# Mutating a nanobody against a probable zinc-binding domain-containing protein

Target sequence, possibly one domain of the protein: MSTGGHSVSYQDKTIKCRDCGQDFVFSASEQQFFAEKGFTNEPKRCPTCRRAKRDSTSSAQGNQRTW

Starting nanobody: QVQLVESGGGLVQAGGSLRLSCAASGSISSDNIMGWYRQAPGKERELVAAISSSGLEIYADSVKGRFTISRDNAKNTVYLQMNSLKPEDTAVYYCNFEGFRYAGGRLLSKNYWGKGTPVTVSS

In silico complex, binder last:
């Protein structure tokens, strides 16, 4: 019986980014977190492309100060 | 052991913005997930957003498009930018650090929590 409350062992897996086509890792720790929180789908975009999709909305420094 | 220092909460009008910060110090494993949870009066604590050390971002459906999580790995600090705030976002917001490590071929984790920072969104 597993003592950590986790009966499943996860291993890093490689996923091809939907936007740029480059491989990124969906790590064992990330997989465990998804399972613990009940998320059933895998990430489809690498972290870089995910941030690029958002960056036009204002990672600008001024936004942090003025709001 | 990990210490978390939260800041940035407060009172804001609906439609407004706040930015929460949480700095982690101590024995910071390189493999970790930091995030924000919230608990409104009479409700259970719920995940708001999380970000892994590799930059994987996760959001609750109720905050997608309005909240953005980010982190500065050099400072071990996580930020939550909360835009277009609604009265329903009123809660105590808690920083969480979940550190991961292998021991004996098994992936183990340990959670640390901040003291919480109140956020009130007035209508």
């Amino acid at each position: 019986m597993s003592t950590g409350g986790h009966s499943v062992s996860y291993q890093d897996k490689t996923i091809k980014c939907r936007d740029c086509g480059q491989d990124f890792v969906f790590s064992a720790s990330e997989q465990q977190f998804f399972a613990e929180k009940g998320f059933t789908n895998e990430p489809k975009r690498c972290p870089t492309c995910r941030r690029a999709k958002r960056d036009s909305t204002s990672s600008a420094q001024g936004n942090q100060r003025t709001w | 052991q990990v210490q978390l220092v939260e800041s940035g909460g407060g009172l804001v009008q609906a439609g407004g913005s706040l930015r929460l910060s949480c700095a982690a110090s101590g024995s910071i494993s390189s493999d970790n997930i930091m995030g924000w949870y919230r608990q409104a009066p009479g409700k259970e604590r719920e995940l708001v957003a999380a970000i892994s050390s590799s930059g994987l971002e996760i959001y609750a459906d109720s905050v997608k498009g309005r909240f953005t999580i980010s982190r500065d790995n050099a400072k071990n600090t996580v930020y939550l930018q909360m835009n277009s705030l609604k009265p329903e976002d009123t809660a105590v917001y808690y920083c969480n650090f979940e550190g991961f490590r292998y021991a004996g071929g098994r992936l183990l984790s340990k959670n640390y929590w901040g003291k919480g920072t109140p956020v009130t969104v007035s209508s």

The target site includes aromatic Phe26, Phe33, Phe34, Phe39 and Trp67, acidic Glu30 and Glu36, and basic Lys37, Arg50, Arg51 and Arg54. Numbering is sequential along each chain, without an antibody scheme. All structures and binding effects here are computed, and none is measured. Each round mutates the baseline, the best nanobody so far.

## Round 1: p.Gly55Asp/p.Ile58His/p.Arg106Lys/p.Leu107Phe

Would one anticipate this variant to bind less well than the starting baseline?

Prediction: No, comparable binding is anticipated. In the binder's CDR2 loop, Asp55 gains salt bridges to target Arg51 and Arg54, but His58 loses target Phe33. In CDR3, Phe107 loses target Ala28 and Gln32, while position 106 remains unengaged. The pose shifts, and gains may offset losses. The baseline stands.

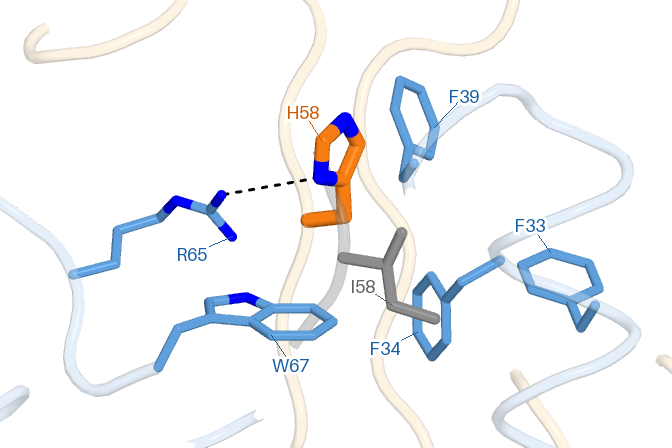
Binder p.Ile58His, with the old side chain gray, the new orange, and target residues including Phe33, Phe34 and Phe39 blue. Throughout, dashed lines are the polar contacts of just the one model drawn; the text counts only contacts that most of the models share.

## Round 2: p.Glu57Asp

Can you tell whether p.Glu57Asp damages the interface?

Prediction: No, it likely benefits binding. The shorter CDR2 acid keeps its salt bridge to target Arg54 and trades Arg51 for Arg50, adding a backbone hydrogen bond there. Neighbouring binder Leu56 gains target Phe24 and Pro47 but loses Phe34. The shorter reach may seat the loop better. Asp57 enters the baseline.

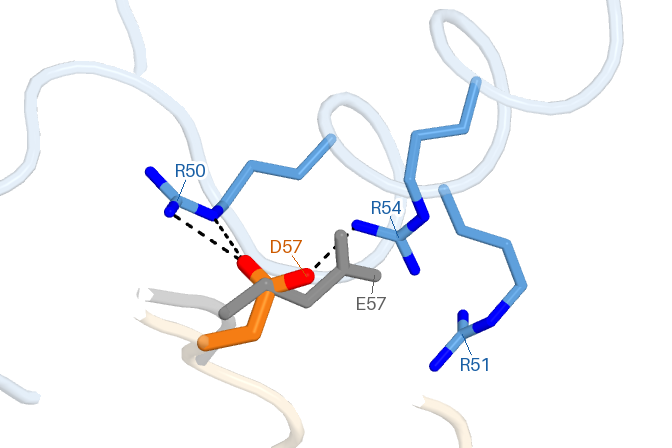
Binder p.Glu57Asp with target Arg50, Arg51 and Arg54.

## Round 3: p.Leu56Ile

How does p.Leu56Ile bind compared with the baseline?

Prediction: It is expected to bind more weakly. Isoleucine gains target Phe34 but gives up Phe26 and Pro47, and binder Glu98 and Phe100 leave target Phe33. Branching nearer the backbone may fit poorly in this version of CDR2. Leu56 stays.

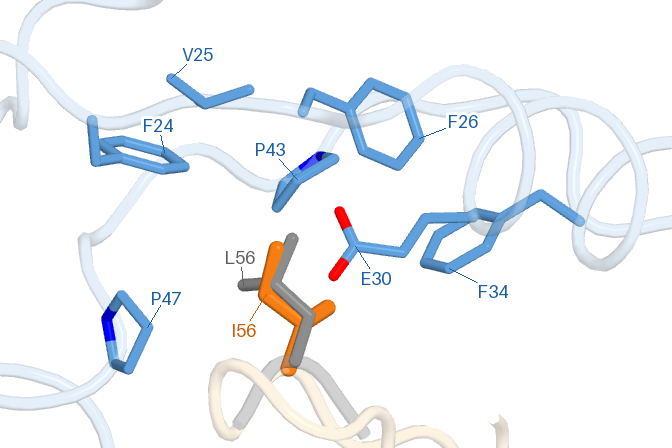
Binder p.Leu56Ile with target Phe26, Phe34 and Pro47.

## Round 4: p.Gly55Asp/p.Leu56Ile

Would one anticipate this pair to bind less well than the baseline?

Prediction: Yes, weaker binding is anticipated. Binder Asp55 pairs with target Arg51, and Ile56 exchanges target Phe24, Glu30 and Pro47 for Phe34 and Arg50. Binder Asp57 loses its salt bridge to target Arg50, and Ile58 leaves target Phe33, perhaps outweighing the gains. The pair is set aside.

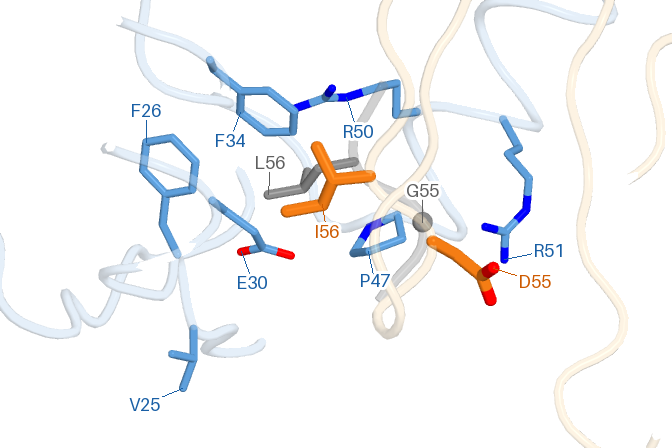
Binder p.Gly55Asp/p.Leu56Ile with target Phe34, Arg50 and Arg51.

## Round 5: p.Gly55Asp

Can you tell whether p.Gly55Asp alone damages the interface?

Prediction: Yes, binding likely suffers. Where glycine only grazes target Pro47, aspartate forms a salt bridge to Arg51. However, the binder moves and its Asp57 again loses the bridge to target Arg50, suggesting that one charge pair comes at another's expense. The baseline is unchanged.

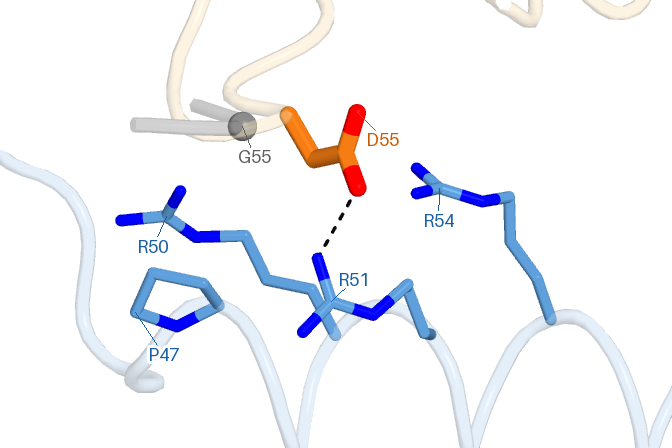
Binder p.Gly55Asp with target Pro47, Arg50 and Arg51.

## Round 6: p.Ser52Thr/p.Gly55Asp/p.Leu56Ile/p.Glu98Arg

How does this combination bind compared with the baseline?

Prediction: It is expected to bind more tightly. In a shifted pose, binder Thr52 retains serine's hydrogen bond to target Glu30, Asp55 pairs with target Arg51 and Arg54, and Ile56 reaches target Trp67. In CDR3, Arg98 trades packing against target Phe33 for a salt bridge to Glu36, which an acid would tend to repel. Binder Ser54 and Asp57 gain hydrogen bonds to target Arg50 and Trp67, respectively.

Only Thr52 and Arg98 distinguish this binder from round 4. Charge matching is a plausible explanation, but neither mutation is isolated. All four are carried forward.

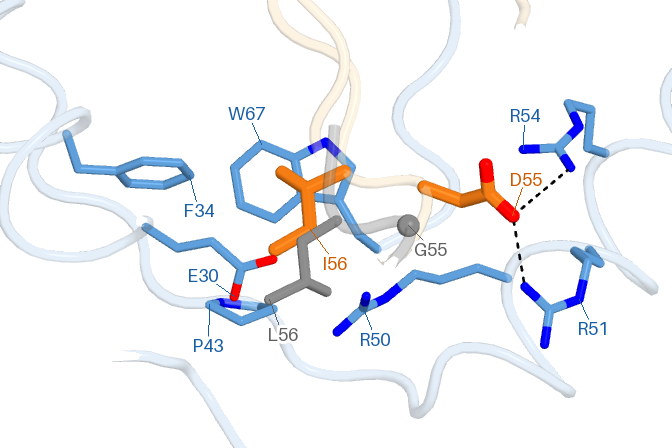
Binder p.Gly55Asp/p.Leu56Ile with target Phe34, Arg51, Arg54 and Trp67.

## Round 7: p.Ser54Thr

Would one anticipate p.Ser54Thr to bind less well than the baseline?

Prediction: No, similar binding is anticipated. Threonine preserves this CDR2 hydroxyl and the hydrogen bonds to target Glu30 and Arg50. Added packing against target Pro47 brings no clear benefit, so Ser54 stays.

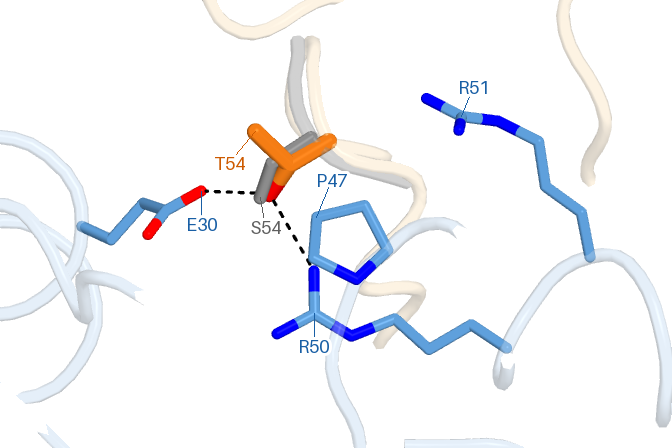
Binder p.Ser54Thr with target Glu30, Pro47 and Arg50.

## Round 8: p.Asp31Glu/p.Ser54Asn/p.Asp55Asn/p.Leu107Lys

Can you tell whether these mutations damage the interface?

Prediction: Yes, binding likely suffers greatly. Binder Asn54 loses the hydrogen bonds to target Arg50, and neutral Asn55 forfeits the salt bridges. Glu31 in CDR1 switches from target Ser29 to Ser27, while binder Lys107 replaces packing with a hydrogen bond to Ser29. The pose changes. Releasing the target's arginines may be costly, though no cause is isolated. Nothing is kept.

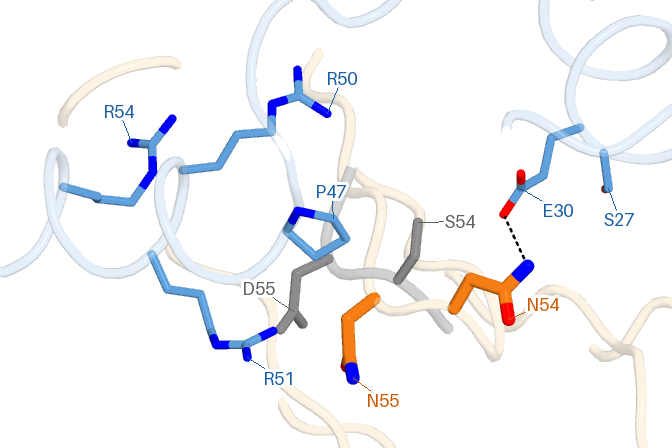
Binder p.Ser54Asn/p.Asp55Asn with target Glu30, Arg50, Arg51 and Arg54.

## Round 9: p.Ser54Thr/p.Ile58Leu

How does this pair bind compared with the baseline?

Prediction: Tighter binding is expected. Binder Leu58 keeps target Phe33, Phe34 and Phe39 and adds Trp67, while Thr54 again meets target Pro47. Framework Tyr37 and Leu47 gain packing against target Lys37 and Phe39, respectively. Since Thr54 alone is neutral, leucine's fit among the aromatic rings probably makes the difference, possibly with threonine's help. Both join the baseline.

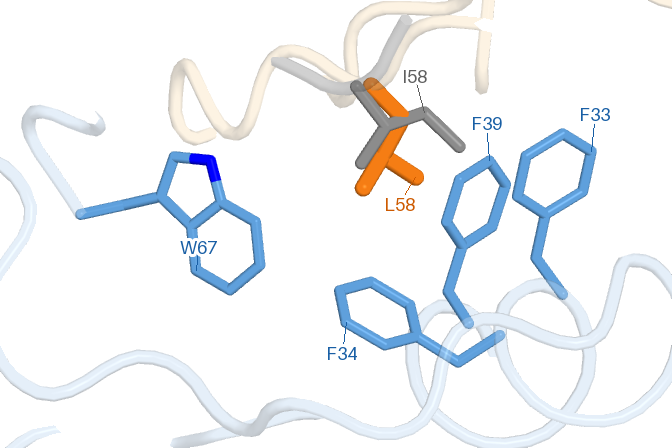
Binder p.Ile58Leu with target Phe33, Phe34, Phe39 and Trp67.

## Round 10: p.Ile33Val/p.Lys110Leu

Would one anticipate this variant to bind less well than the baseline?

Prediction: No, comparable binding is anticipated. The smaller Val33 in CDR1 still rests against target Phe33, and CDR3 position 110 makes no lasting contact either way. Neither mutation is retained.

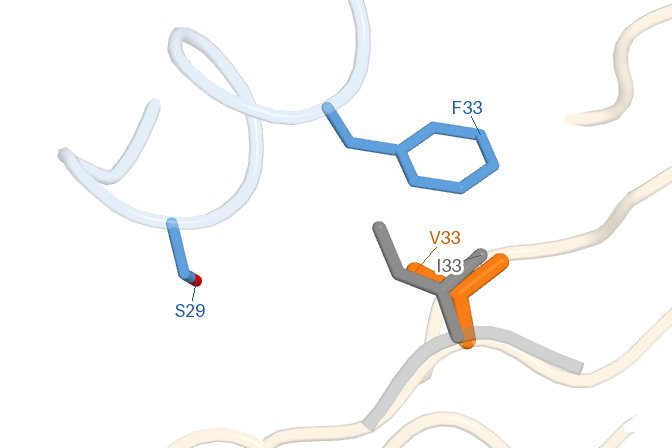
Binder p.Ile33Val with target Ser29 and Phe33.

## Round 11: p.Arg101Ser/p.Tyr102Arg

Can you tell whether these CDR3 mutations damage the interface?

Prediction: No, binding likely holds. Binder position 101 stays unengaged. Arg102 forms a salt bridge to target Asp12, which tyrosine only brushes, but the contacts do not explain why this brings no gain. The baseline stands.

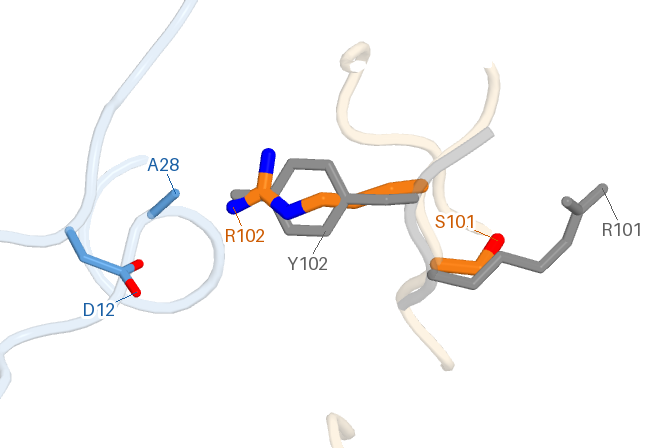
Binder p.Arg101Ser/p.Tyr102Arg with target Asp12 and Ala28.

## Round 12: p.Gly99Ala/p.Tyr102Arg

How does this variant bind compared with the baseline?

Prediction: It is expected to bind about as well. Binder Ala99, like glycine, has no stable target partner. Arg102 now merely skims target Asp12, suggesting that the previous round's salt bridge is easily lost. Neither mutation is adopted.

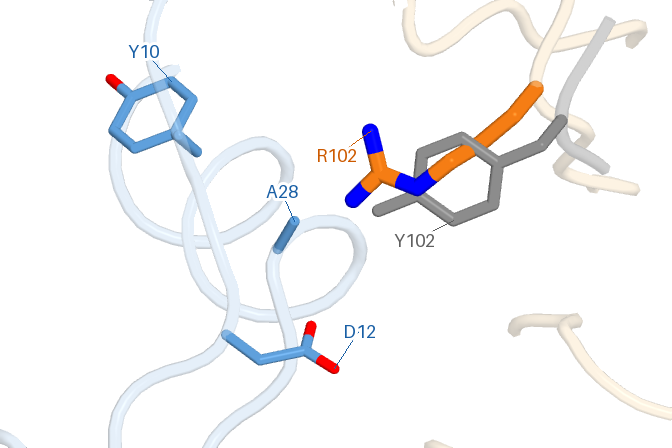
Binder p.Tyr102Arg with target Tyr10, Asp12 and Ala28.

## Round 13: p.Thr52Ser/p.Ile56Leu/p.Asp57Glu/p.Leu58Pro

Would one anticipate this CDR2 variant to bind less well than the baseline?

Prediction: Yes, far weaker binding is anticipated. Binder Ser52 and Leu56 preserve the existing contacts, and Glu57 adds target Arg54 and Thr66, but Pro58 loses target Phe33 and Trp67. Proline's short reach and constrained backbone may contribute, though it is not tested alone. The baseline remains.

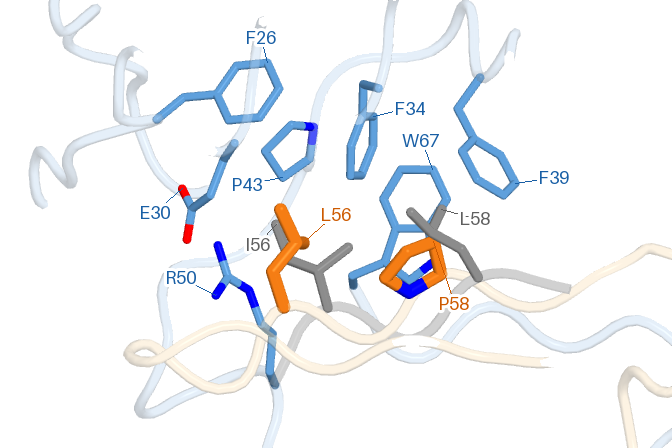
Binder p.Ile56Leu/p.Leu58Pro with target Phe34, Phe39 and Trp67.

## Round 14: p.Thr54His

Can you tell whether p.Thr54His damages the interface?

Prediction: Yes, binding likely suffers severely. Histidine still bonds to target Glu30 but loses Arg50 and Pro47. The binder shifts, and its Ile56 leaves target Trp67. The ring seems too bulky where a small hydroxyl-bearing residue links Glu30 and Arg50. Thr54 stays.

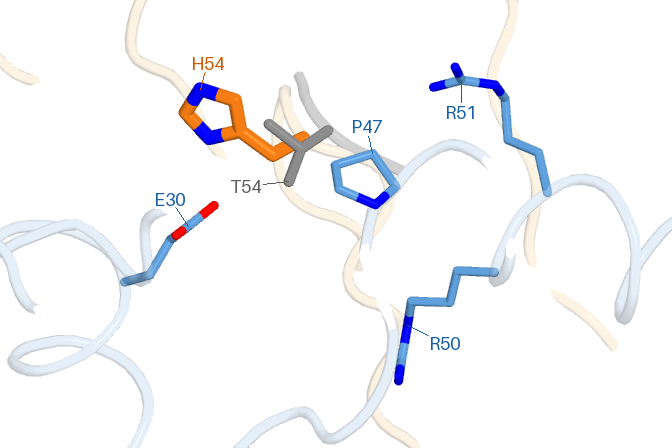
Binder p.Thr54His with target Glu30, Pro47 and Arg50.

## Round 15: p.Thr52Ser/p.Ile56Leu/p.Asp57Glu/p.Ala103Leu

How does this combination bind compared with the baseline?

Prediction: Much weaker binding is expected. Binder Ser52 keeps target Glu30, Glu57 pairs with target Arg54, and CDR3 position 103 remains unengaged. Binder positions 56, 57 and 58 all lose target Trp67, a possible cost. Round 13 shares the three reversions, so proline may not be the only problem there. Nothing is carried forward.

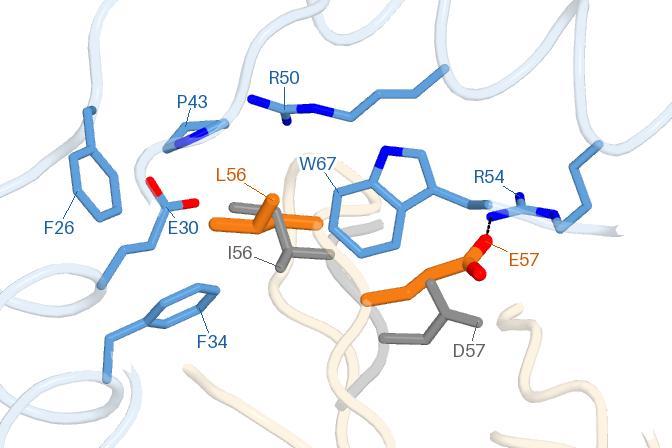
Binder p.Ile56Leu/p.Asp57Glu with target Phe34, Arg54 and Trp67.

## Round 16: p.Thr54Asn/p.Ile56Gly/p.Tyr59Trp/p.Leu107Ile

Would one anticipate this variant to bind less well than the baseline?

Prediction: Yes, far weaker binding is anticipated. Binder Gly56 surrenders packing against target Phe26, Phe34, Pro43, Arg50 and Trp67. In the altered pose, Asn54 loses target Pro47, Ile107 loses target Ser29, and Trp59, like tyrosine, makes only glancing contact. Emptying the hydrophobic patch is a plausible but unisolated cause. The baseline stands.

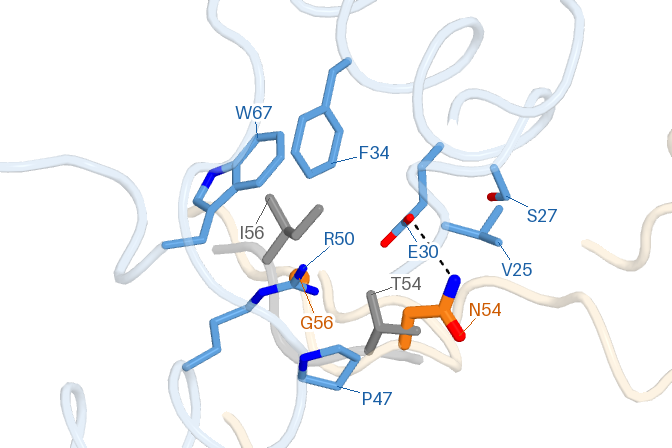
Binder p.Thr54Asn/p.Ile56Gly with target Glu30, Phe34, Arg50 and Trp67.

## What this target wants

The best design carries p.Ser52Thr/p.Ser54Thr/p.Gly55Asp/p.Leu56Ile/p.Glu57Asp/p.Ile58Leu/p.Glu98Arg. It is predicted to bind far better than the start, with a confidently modelled interface.

Final nanobody: QVQLVESGGGLVQAGGSLRLSCAASGSISSDNIMGWYRQAPGKERELVAAITSTDIDLYADSVKGRFTISRDNAKNTVYLQMNSLKPEDTAVYYCNFRGFRYAGGRLLSKNYWGKGTPVTVSS

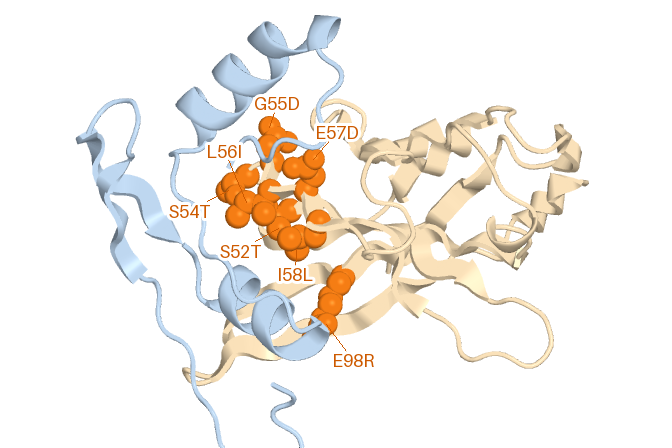
The final complex, with the target pale blue, the binder pale orange and side chains that differ from the start as orange spheres.

The predictions favor an interface centred on the binder's CDR2. Small hydroxyl-bearing residues at 52 and 54 suit target Glu30, with 54 also holding Arg50. Aliphatic Ile56 and Leu58 cover the target's phenylalanines and Trp67. Asp55 pairs with target Arg51, and aspartate is preferred to glutamate at 57. In CDR3, Arg98 complements target Glu36, while the mutations tried at 99, 101, 102 and 110 make little difference.

The predictions disfavor histidine at binder position 54, along with combinations containing Asn54, Asn55, Gly56 or Pro58, or reverting 52, 56 and 57 together. They also favor judging mutations in context: Asp55 and Ile56 weaken predicted binding singly and as a pair, yet both belong to the best design.